# Side chains at the interface of a minibinder and a response regulator domain

The starting design was a 68-residue minibinder of three helices, set against a response regulatory domain-containing protein from Planctomycetota.

Target sequence: MSNTPSESPGKVVFLSGDLMFASRVESAAKRSGLTFQLTGALPDASDASWVIVDLSMFSHLVDELPEHCQQNCPQATIIAYGAHVKTEQLRQARAAGIEHVLTKGQFDQQLPTLF

Starting design: QESYLERAIRLFNEVFGGLGPEQSYRIMKHQYREYRELFRGGLLDPEEEEFFRFFRRQYRRAEAERAQ

The two are predicted to dock like this:
Amino acid sequence: MSNTPSESPGKVVFLSGDLMFASRVESAAKRSGLTFQLTGALPDASDASWVIVDLSMFSHLVDELPEHCQQNCPQATIIAYGAHVKTEQLRQARAAGIEHVLTKGQFDQQLPTLF
Amino acid sequence: QESYLERAIRLFNEVFGGLGPEQSYRIMKHQYREYRELFRGGLLDPEEEEFFRFFRRQYRRAEAERAQ
């Protein structure tokens, strides 16, 4: 009972349809020993340690996402990113309680060291 | 072992395999327009061009199915 063996390396769950960028996010996750899942649905993986949503395509999930993750992957850090000019999408994500709301450029800049 | 194109195909199936046809088409159309501009501008390297041709085929297939 008191033993807590580490069996799962953790997982990056990425909600985006931009496959070229997704390939780069997957590479970053794998360099850090994490597995990777690309999806268009709310994450169901209890071992998710990162949940990242591309607001350009999946902003409609943002209001549900924090509670869903608290129930299904409570250890996950949630990141939302969107276009700099889409201020309402960024505001919506912050109002929903997402911990980290970035522009796509900011997220891309952090990606090499994020995981 | 996995090539860039093999990865792109796998990722395509991961995201679009779980979406309904209308949402898939909407997202594909959005991404196709962006990739096409990069392609027309000469901004894709050879592996990315190969991926773009794969993606264009998928988008065109989805477009044709909607026209039926």

The binder's first helix lay along the target helix bearing Ala22, Ser23 and Glu26, and reached the strand around Leu38. Its second helix met the target's Gly17, Asp18, Met57 and Phe58, while its third rested against the target's Leu19 and Met20.

All structures and changes in binding described here came from computation, with nothing measured. In each round, a script made one or two substitutions in the parent sequence, the best design up to then.

Round 1. Binder Leu11 went to Gln and Leu44 to Met. Leu11 had nestled among the target's Ala22, Ser23, Phe36 and Leu38, and Leu44 against its Met20. The variant came out far behind in the prediction. Met44 kept its contact, but Gln11 held only Leu38 and hydrogen-bonded to target Glu26, which lost its salt bridges to binder Arg7 and Arg10. A polar amide may have suited this mostly nonpolar patch poorly.

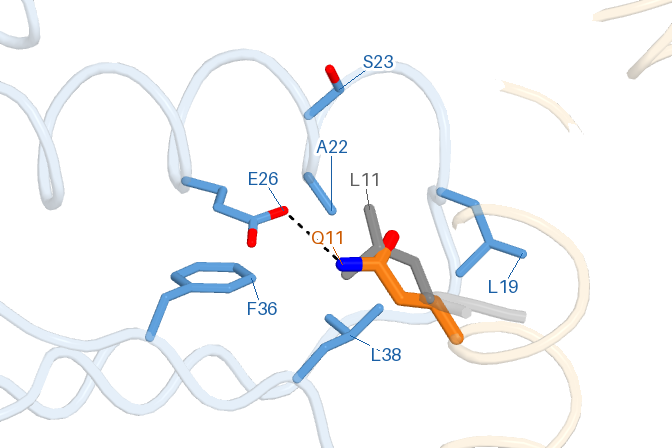
Leu11 to Gln, with the old side chain in gray, the new one in orange, and target residues including Ala22, Glu26 and Leu38 in blue. In every panel, a dashed line is a polar contact in that particular model; the text follows the consensus of the predictions, so the two can differ.

Round 2. Binder Arg7 and Leu11 both became Tyr. Arg7 had hydrogen-bonded to the target's Ser23 and Ser27 and paired with Glu26, beside Leu11's patch. The pair was predicted to be very harmful. Tyr7 found the target's Leu19, Ala22 and Ser23 but could not form a salt bridge, and Tyr11 touched only Leu38. Two large rings may have fitted this surface badly.

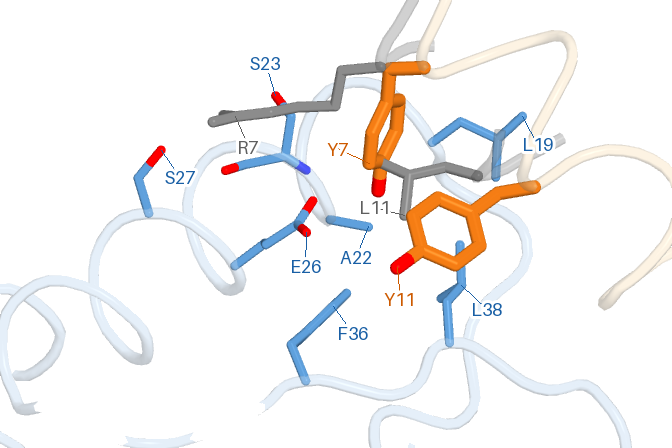
Arg7 to Tyr and Leu11 to Tyr, near target Ser23, Glu26, Ser27 and Leu38.

Round 3. The substitutions were binder Leu11 to Ile, at the target's Phe36 and Leu38 patch, and Leu44 to Lys, at its Met20. In the prediction, this design fell far behind, and no reliable binding arrangement emerged. Isoleucine branches closer to the backbone and lysine adds charge at a nonpolar contact, so either could have been responsible.

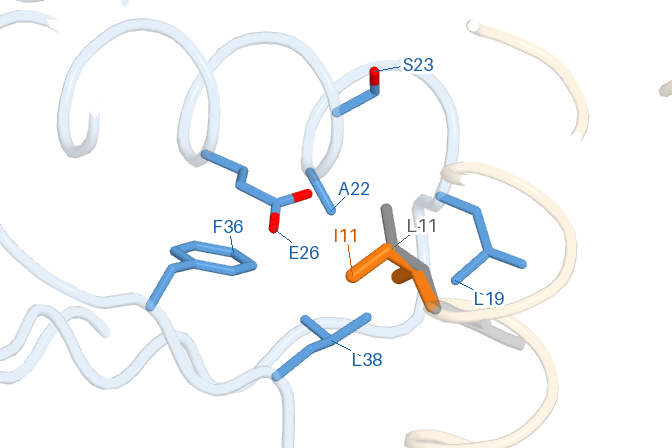
Leu11 to Ile, laid onto the earlier design's pose, near target Ala22, Phe36 and Leu38.

Round 4. Binder Tyr4, which had only grazed the target's Met20 and Ser23, became Phe, while Leu11 in the nonpolar patch became Ala. The predicted harm was large, and the binder could not be placed with confidence. Alanine probably left the patch underfilled, although the effect of Phe4 was not separated out.

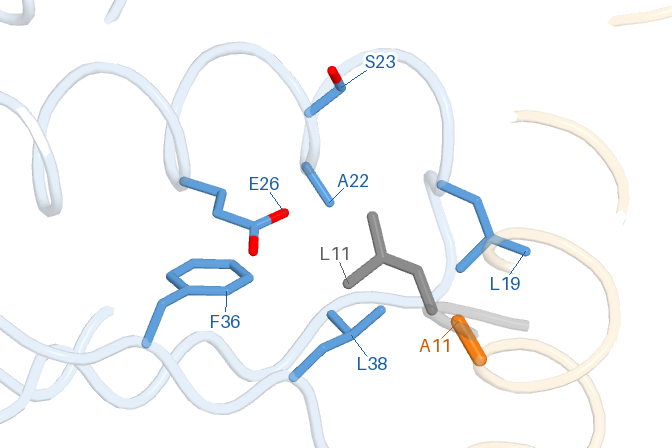
Leu11 to Ala, near target Ala22, Ser23, Phe36 and Leu38.

Round 5. This round took binder Arg10 to Gln and Phe55 to Ala. Arg10 had paired with target Glu26, close to the like-charged Lys30, and Phe55 had leaned on target Leu19. The prediction put the variant far behind. Neither new residue kept a steady contact, and the binder shifted, breaking Arg7's hydrogen bonds to both target serines. Losing a salt bridge and a nonpolar support together plausibly unseated it.

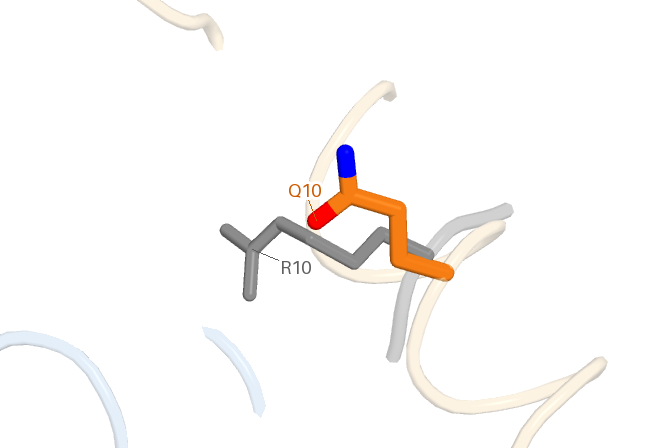
Arg10 to Gln, with the old binder laid onto the new pose and no target residue near enough to draw.

Round 6. Binder Arg7, the partner of target Ser23, Glu26 and Ser27, was changed to Gln. This was predicted to be harmless, though about level with the parent sequence, which stayed in place. Gln7 hydrogen-bonded to Ser23 and Glu26, suggesting that a neutral polar side chain could stand in for the charge here.

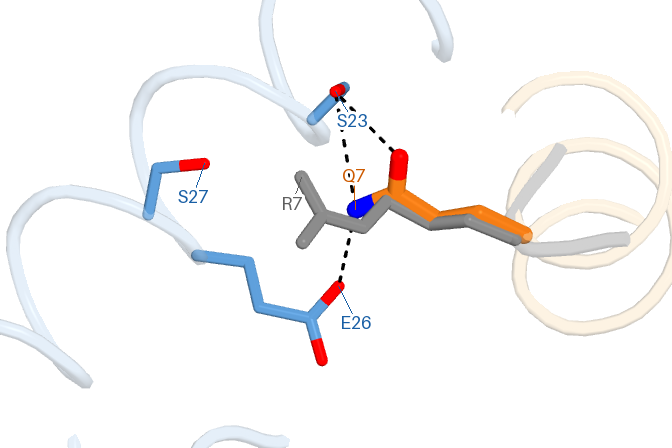
Arg7 to Gln, near target Ser23, Glu26 and Ser27.

Round 7. Binder Ile27 went to Leu and Tyr35 to Phe. Ile27 had sat against the target's Met57 and Phe58, while Tyr35 hydrogen-bonded to Asp18 and the backbone of target Leu19 and Met20. Together they were predicted to be very harmful, leaving no dependable model of the complex. Loss of the tyrosine hydroxyl was a likely cause, though Leu27 may have contributed.

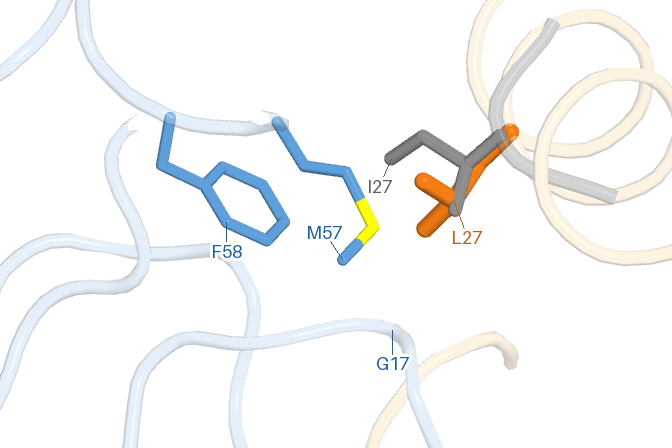
Ile27 to Leu, laid onto the earlier design's pose, near target Gly17, Met57 and Phe58.

Round 8. Binder Arg10, salt-bridged to target Glu26, became Pro, and Phe51, which covered target Leu19 and Met20, became Tyr. The result trailed far behind in the prediction. Tyr51 kept both contacts, but Pro10 made no lasting ones, and the binder moved, pulling Arg7 off the target serines. Besides removing the charge, proline may have distorted the first helix.

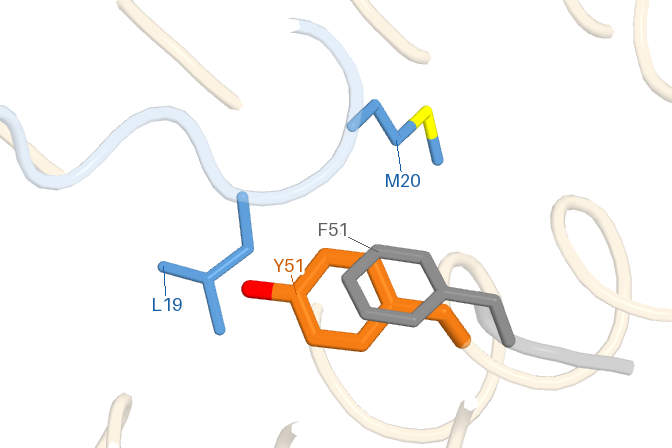
Phe51 to Tyr, near target Leu19 and Met20.

Round 9. The substitutions were binder Met28 to Gln and Leu44 to Phe. Met28 had no steady target contact, and Leu44 had touched target Met20. This design came out ahead in the prediction and became the parent sequence. Gln28 stayed off the target, while Phe44 met Met20, perhaps helped by the favorable pairing of aromatic rings with methionine. Binder Gln23 also gained a hydrogen bond to target His60, but that had appeared in unsuccessful variants too.

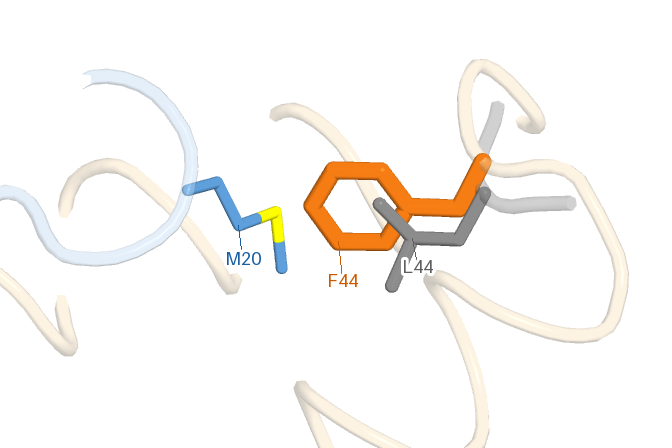
Leu44 to Phe, beside target Met20.

Round 10. Binder Arg7 went to Phe and Glu48 to Asp. In this parent sequence, Arg7 had hydrogen-bonded to target Ser23, and Glu48 had lain against target Met20. The predicted effect was severely harmful, with the binder's placement left uncertain. Phenylalanine offers no side-chain hydrogen bond and aspartate has less reach, so either might have mattered.

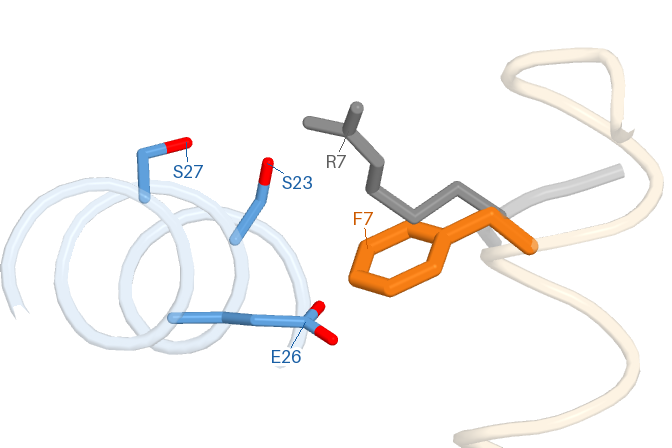
Arg7 to Phe, near target Ser23, Glu26 and Ser27.

Round 11. Binder Leu11, then touching target Ala22, Ser23 and Leu38, became Phe, and Phe44, on target Met20, became Tyr. The pair came out behind in the prediction. Phe11 spread onto the target's Leu19, Glu26 and Phe36 as well, but Tyr44 left Met20, and binder Glu14 lost its hydrogen bond to the Leu38 backbone. The broader contact apparently did not offset those losses.

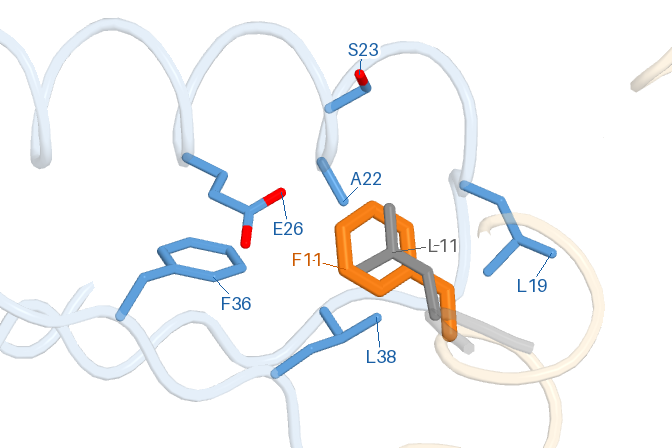
Leu11 to Phe, among target Leu19, Ala22, Ser23, Glu26, Phe36 and Leu38.

Round 12. Binder Phe12 and Tyr35 each went to Met. Phe12 had rested on target Leu19, and Tyr35 had hydrogen-bonded to the target's Asp18 and neighboring backbone. The prediction marked this as very harmful. Met12 still touched Leu19 and Met35 touched target Met20, but the tyrosine's hydrogen bonds were gone. As in round 7, nonpolar contact seemed a poor substitute, though Met12 could share the blame.

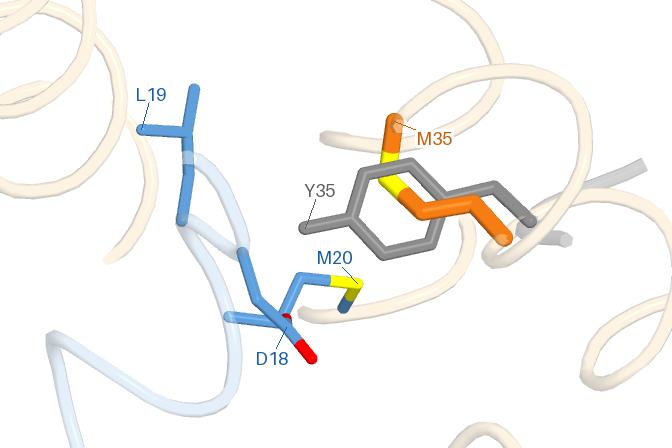
Tyr35 to Met, near target Asp18, Leu19 and Met20.

Round 13. Binder Phe12, lying on target Leu19, was changed to Leu. The variant landed far behind in the prediction. Leu12 still reached Leu19, yet the binder lost Glu14's hydrogen bond to the target's Leu38 backbone, Val15's contact with Thr39 and Gln23's bond to His60. The ring may have been bracing the first helix in position.

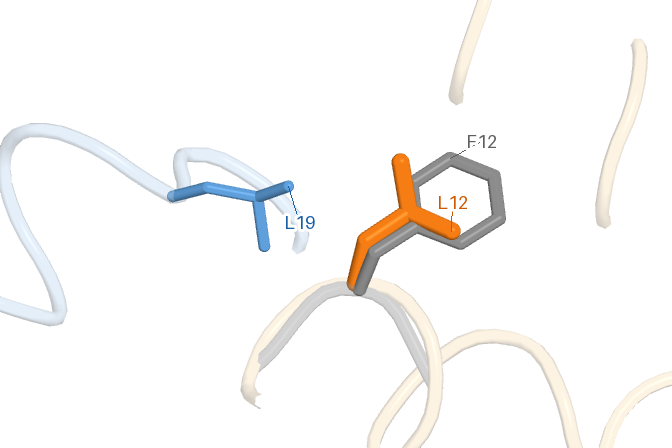
Phe12 to Leu, beside target Leu19.

Round 14. Binder Gly41 went to Ala and Phe51 to Val. Gly41 had made no steady target contact, whereas Phe51 had touched target Leu19 and Met20. The pair was predicted to be helpful and was carried forward. Val51 kept only Met20, Ala41 stayed off the target, and binder Arg7 gained a hydrogen bond to the target's Ser23 backbone. Alanine may have steadied the second helix, or valine eased crowding; the contacts did not settle which.

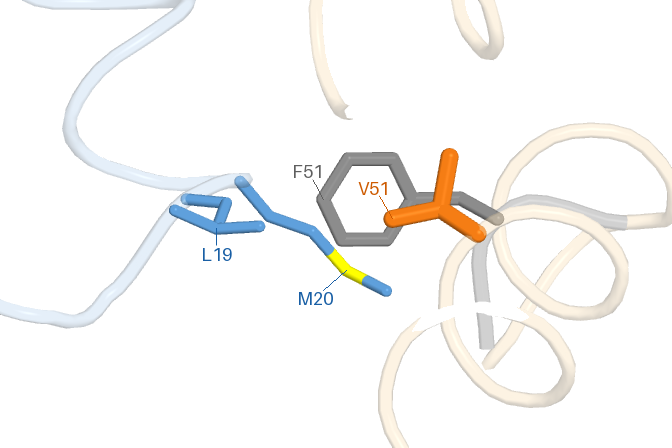
Phe51 to Val, near target Leu19 and Met20.

Round 15. Binder Glu34, which sat near the like-charged target Asp18, became Trp. Despite removing that possible repulsion, the substitution was predicted to be very harmful and gave no trustworthy arrangement of the complex. The bulky ring may have crowded the region where binder Tyr35 met Asp18.

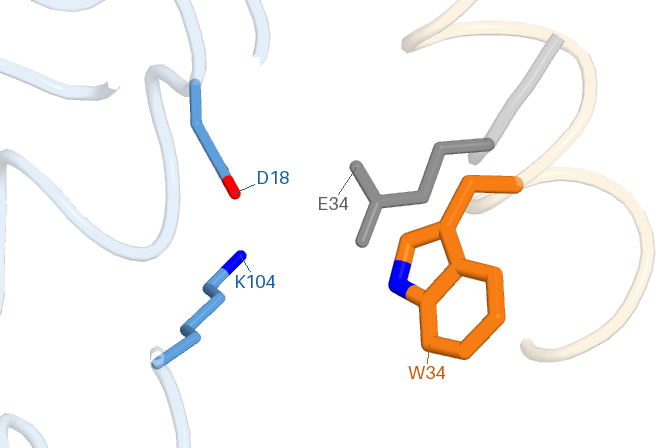
Glu34 to Trp, near target Asp18 and Lys104.

Round 16. Binder Gln23, hydrogen-bonded to target His60, went to Glu. The prediction placed it ahead, making it the new parent sequence. Glu23 kept the bond, and binder His30 gained one to target Ser56. A carboxylate may make a better partner for histidine, especially if the ring carries some positive charge.

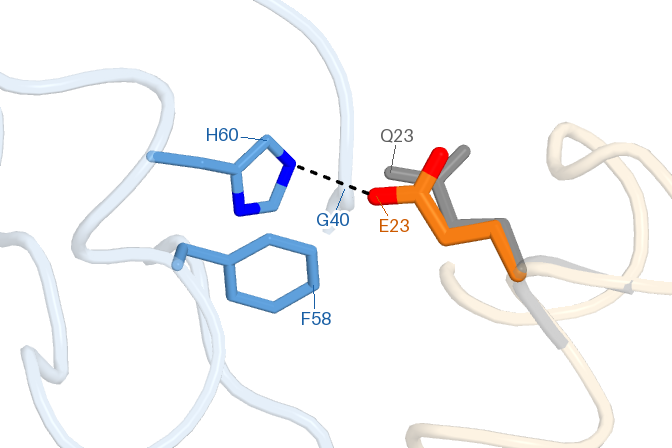
Gln23 to Glu, near target Gly40, Phe58 and His60.

Round 17. Binder Arg7 went to Gln and Phe16 to Glu. Arg7 had engaged target Ser23, Glu26 and Ser27, while Phe16 only brushed target Gly17 and Leu19. This variant came out far behind in the prediction. Gln7 still bonded to Ser23 and Glu26, but Glu16 had no steady contact, and binder Glu14 and Val15 lost contacts with the target strand. Gln7 had been harmless in an earlier parent sequence, so suspicion fell on losing Phe16, which may have supported the binder's core.

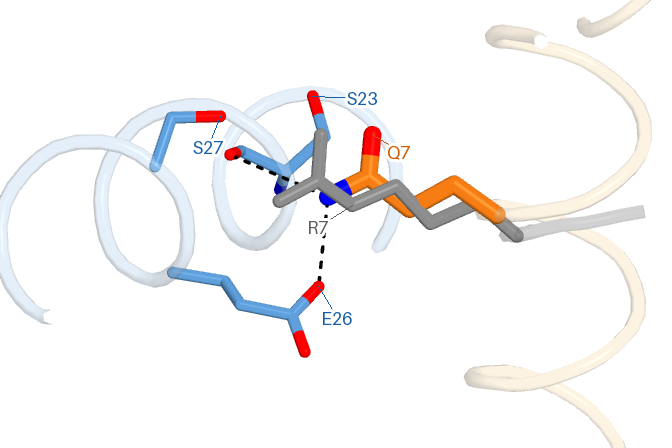
Arg7 to Gln, beside target Ser23, Glu26 and Ser27.

Round 18. Binder Glu48, lying against target Met20, was changed to Asp. The predicted harm was large. Asp48 still touched Met20, but binder Gln31 changed partners and Tyr35 lost its hydrogen bond to the target's Leu19 backbone. Shortening the side chain may have brought its charge too near the methionine, and could also account for round 10.

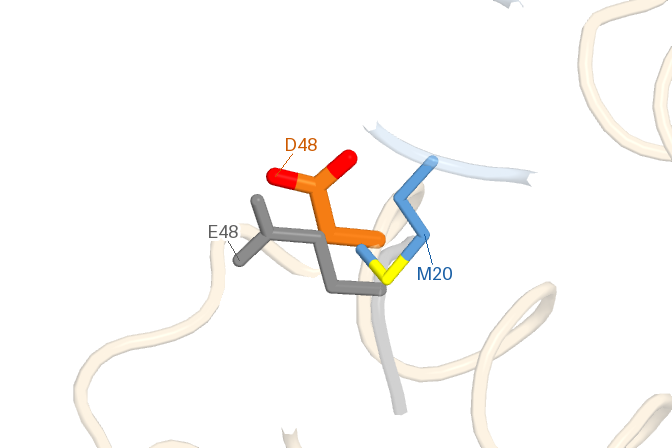
Glu48 to Asp, beside target Met20.

Round 19. Binder Leu19 and Phe52 both became Met. Leu19 had sat against target Gly40, and Phe52 had just skimmed target Met20. In the prediction, the pair fell far behind. Met19 met target Phe58 instead, and Met52 had no steady contact. Binder Leu11 lost target Phe36, while Arg7 and Tyr35 each lost a hydrogen bond to the target backbone. The flexible methionines may have loosened the binder's own packing.

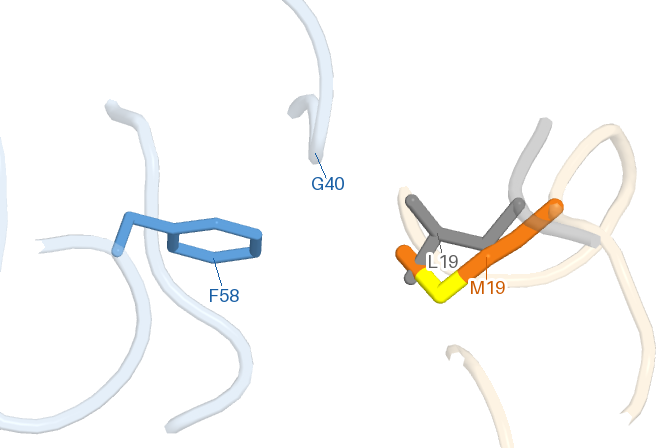
Leu19 to Met, near target Gly40 and Phe58.

The best design overall was the one from round 16. It carried Gln23 to Glu, Met28 to Gln, Gly41 to Ala, Leu44 to Phe and Phe51 to Val, and came out far ahead of the start in the prediction, with a confidently modelled interface.

Final design: QESYLERAIRLFNEVFGGLGPEESYRIQKHQYREYRELFRAGLFDPEEEEVFRFFRRQYRRAEAERAQ

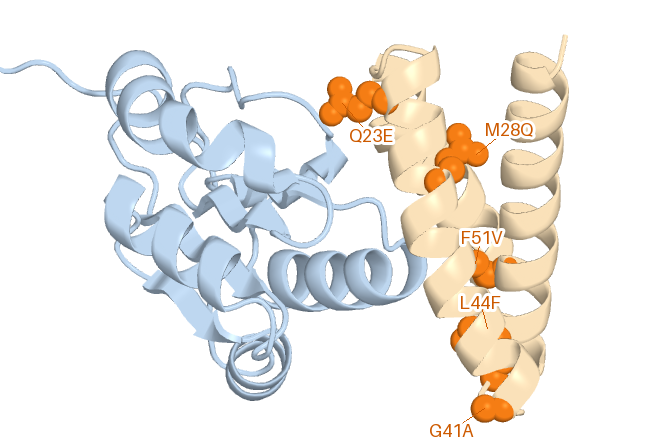
The final complex, with the target in pale blue, the binder in pale orange and the side chains that differ from the start as orange spheres.

Against this target, the predictions favored nonpolar cover for its Leu19 and Met20. Binder Phe12 and Phe55 met the former, and Phe44, Val51 and Glu48 the latter. The ring at binder position 12 and the full length of glutamate at 48 had the clearest support, since each was tested alone. Leucine at binder position 11 was preferred for the target's Ala22, Phe36 and Leu38 patch, although every alternative came with a second substitution.

Around those patches, the predictions favored well-placed polar groups on the binder: Tyr35 for the target's Asp18 and adjacent backbone, Glu23 for His60, Arg10 for Glu26, and arginine or possibly glutamine at position 7 for Ser23 and Glu26. They argued against tryptophan at binder position 34 and, less directly, against rings at 7, proline at 10, losing the hydroxyl at 35, and replacing Phe16 or Phe52, however little those two touched the target.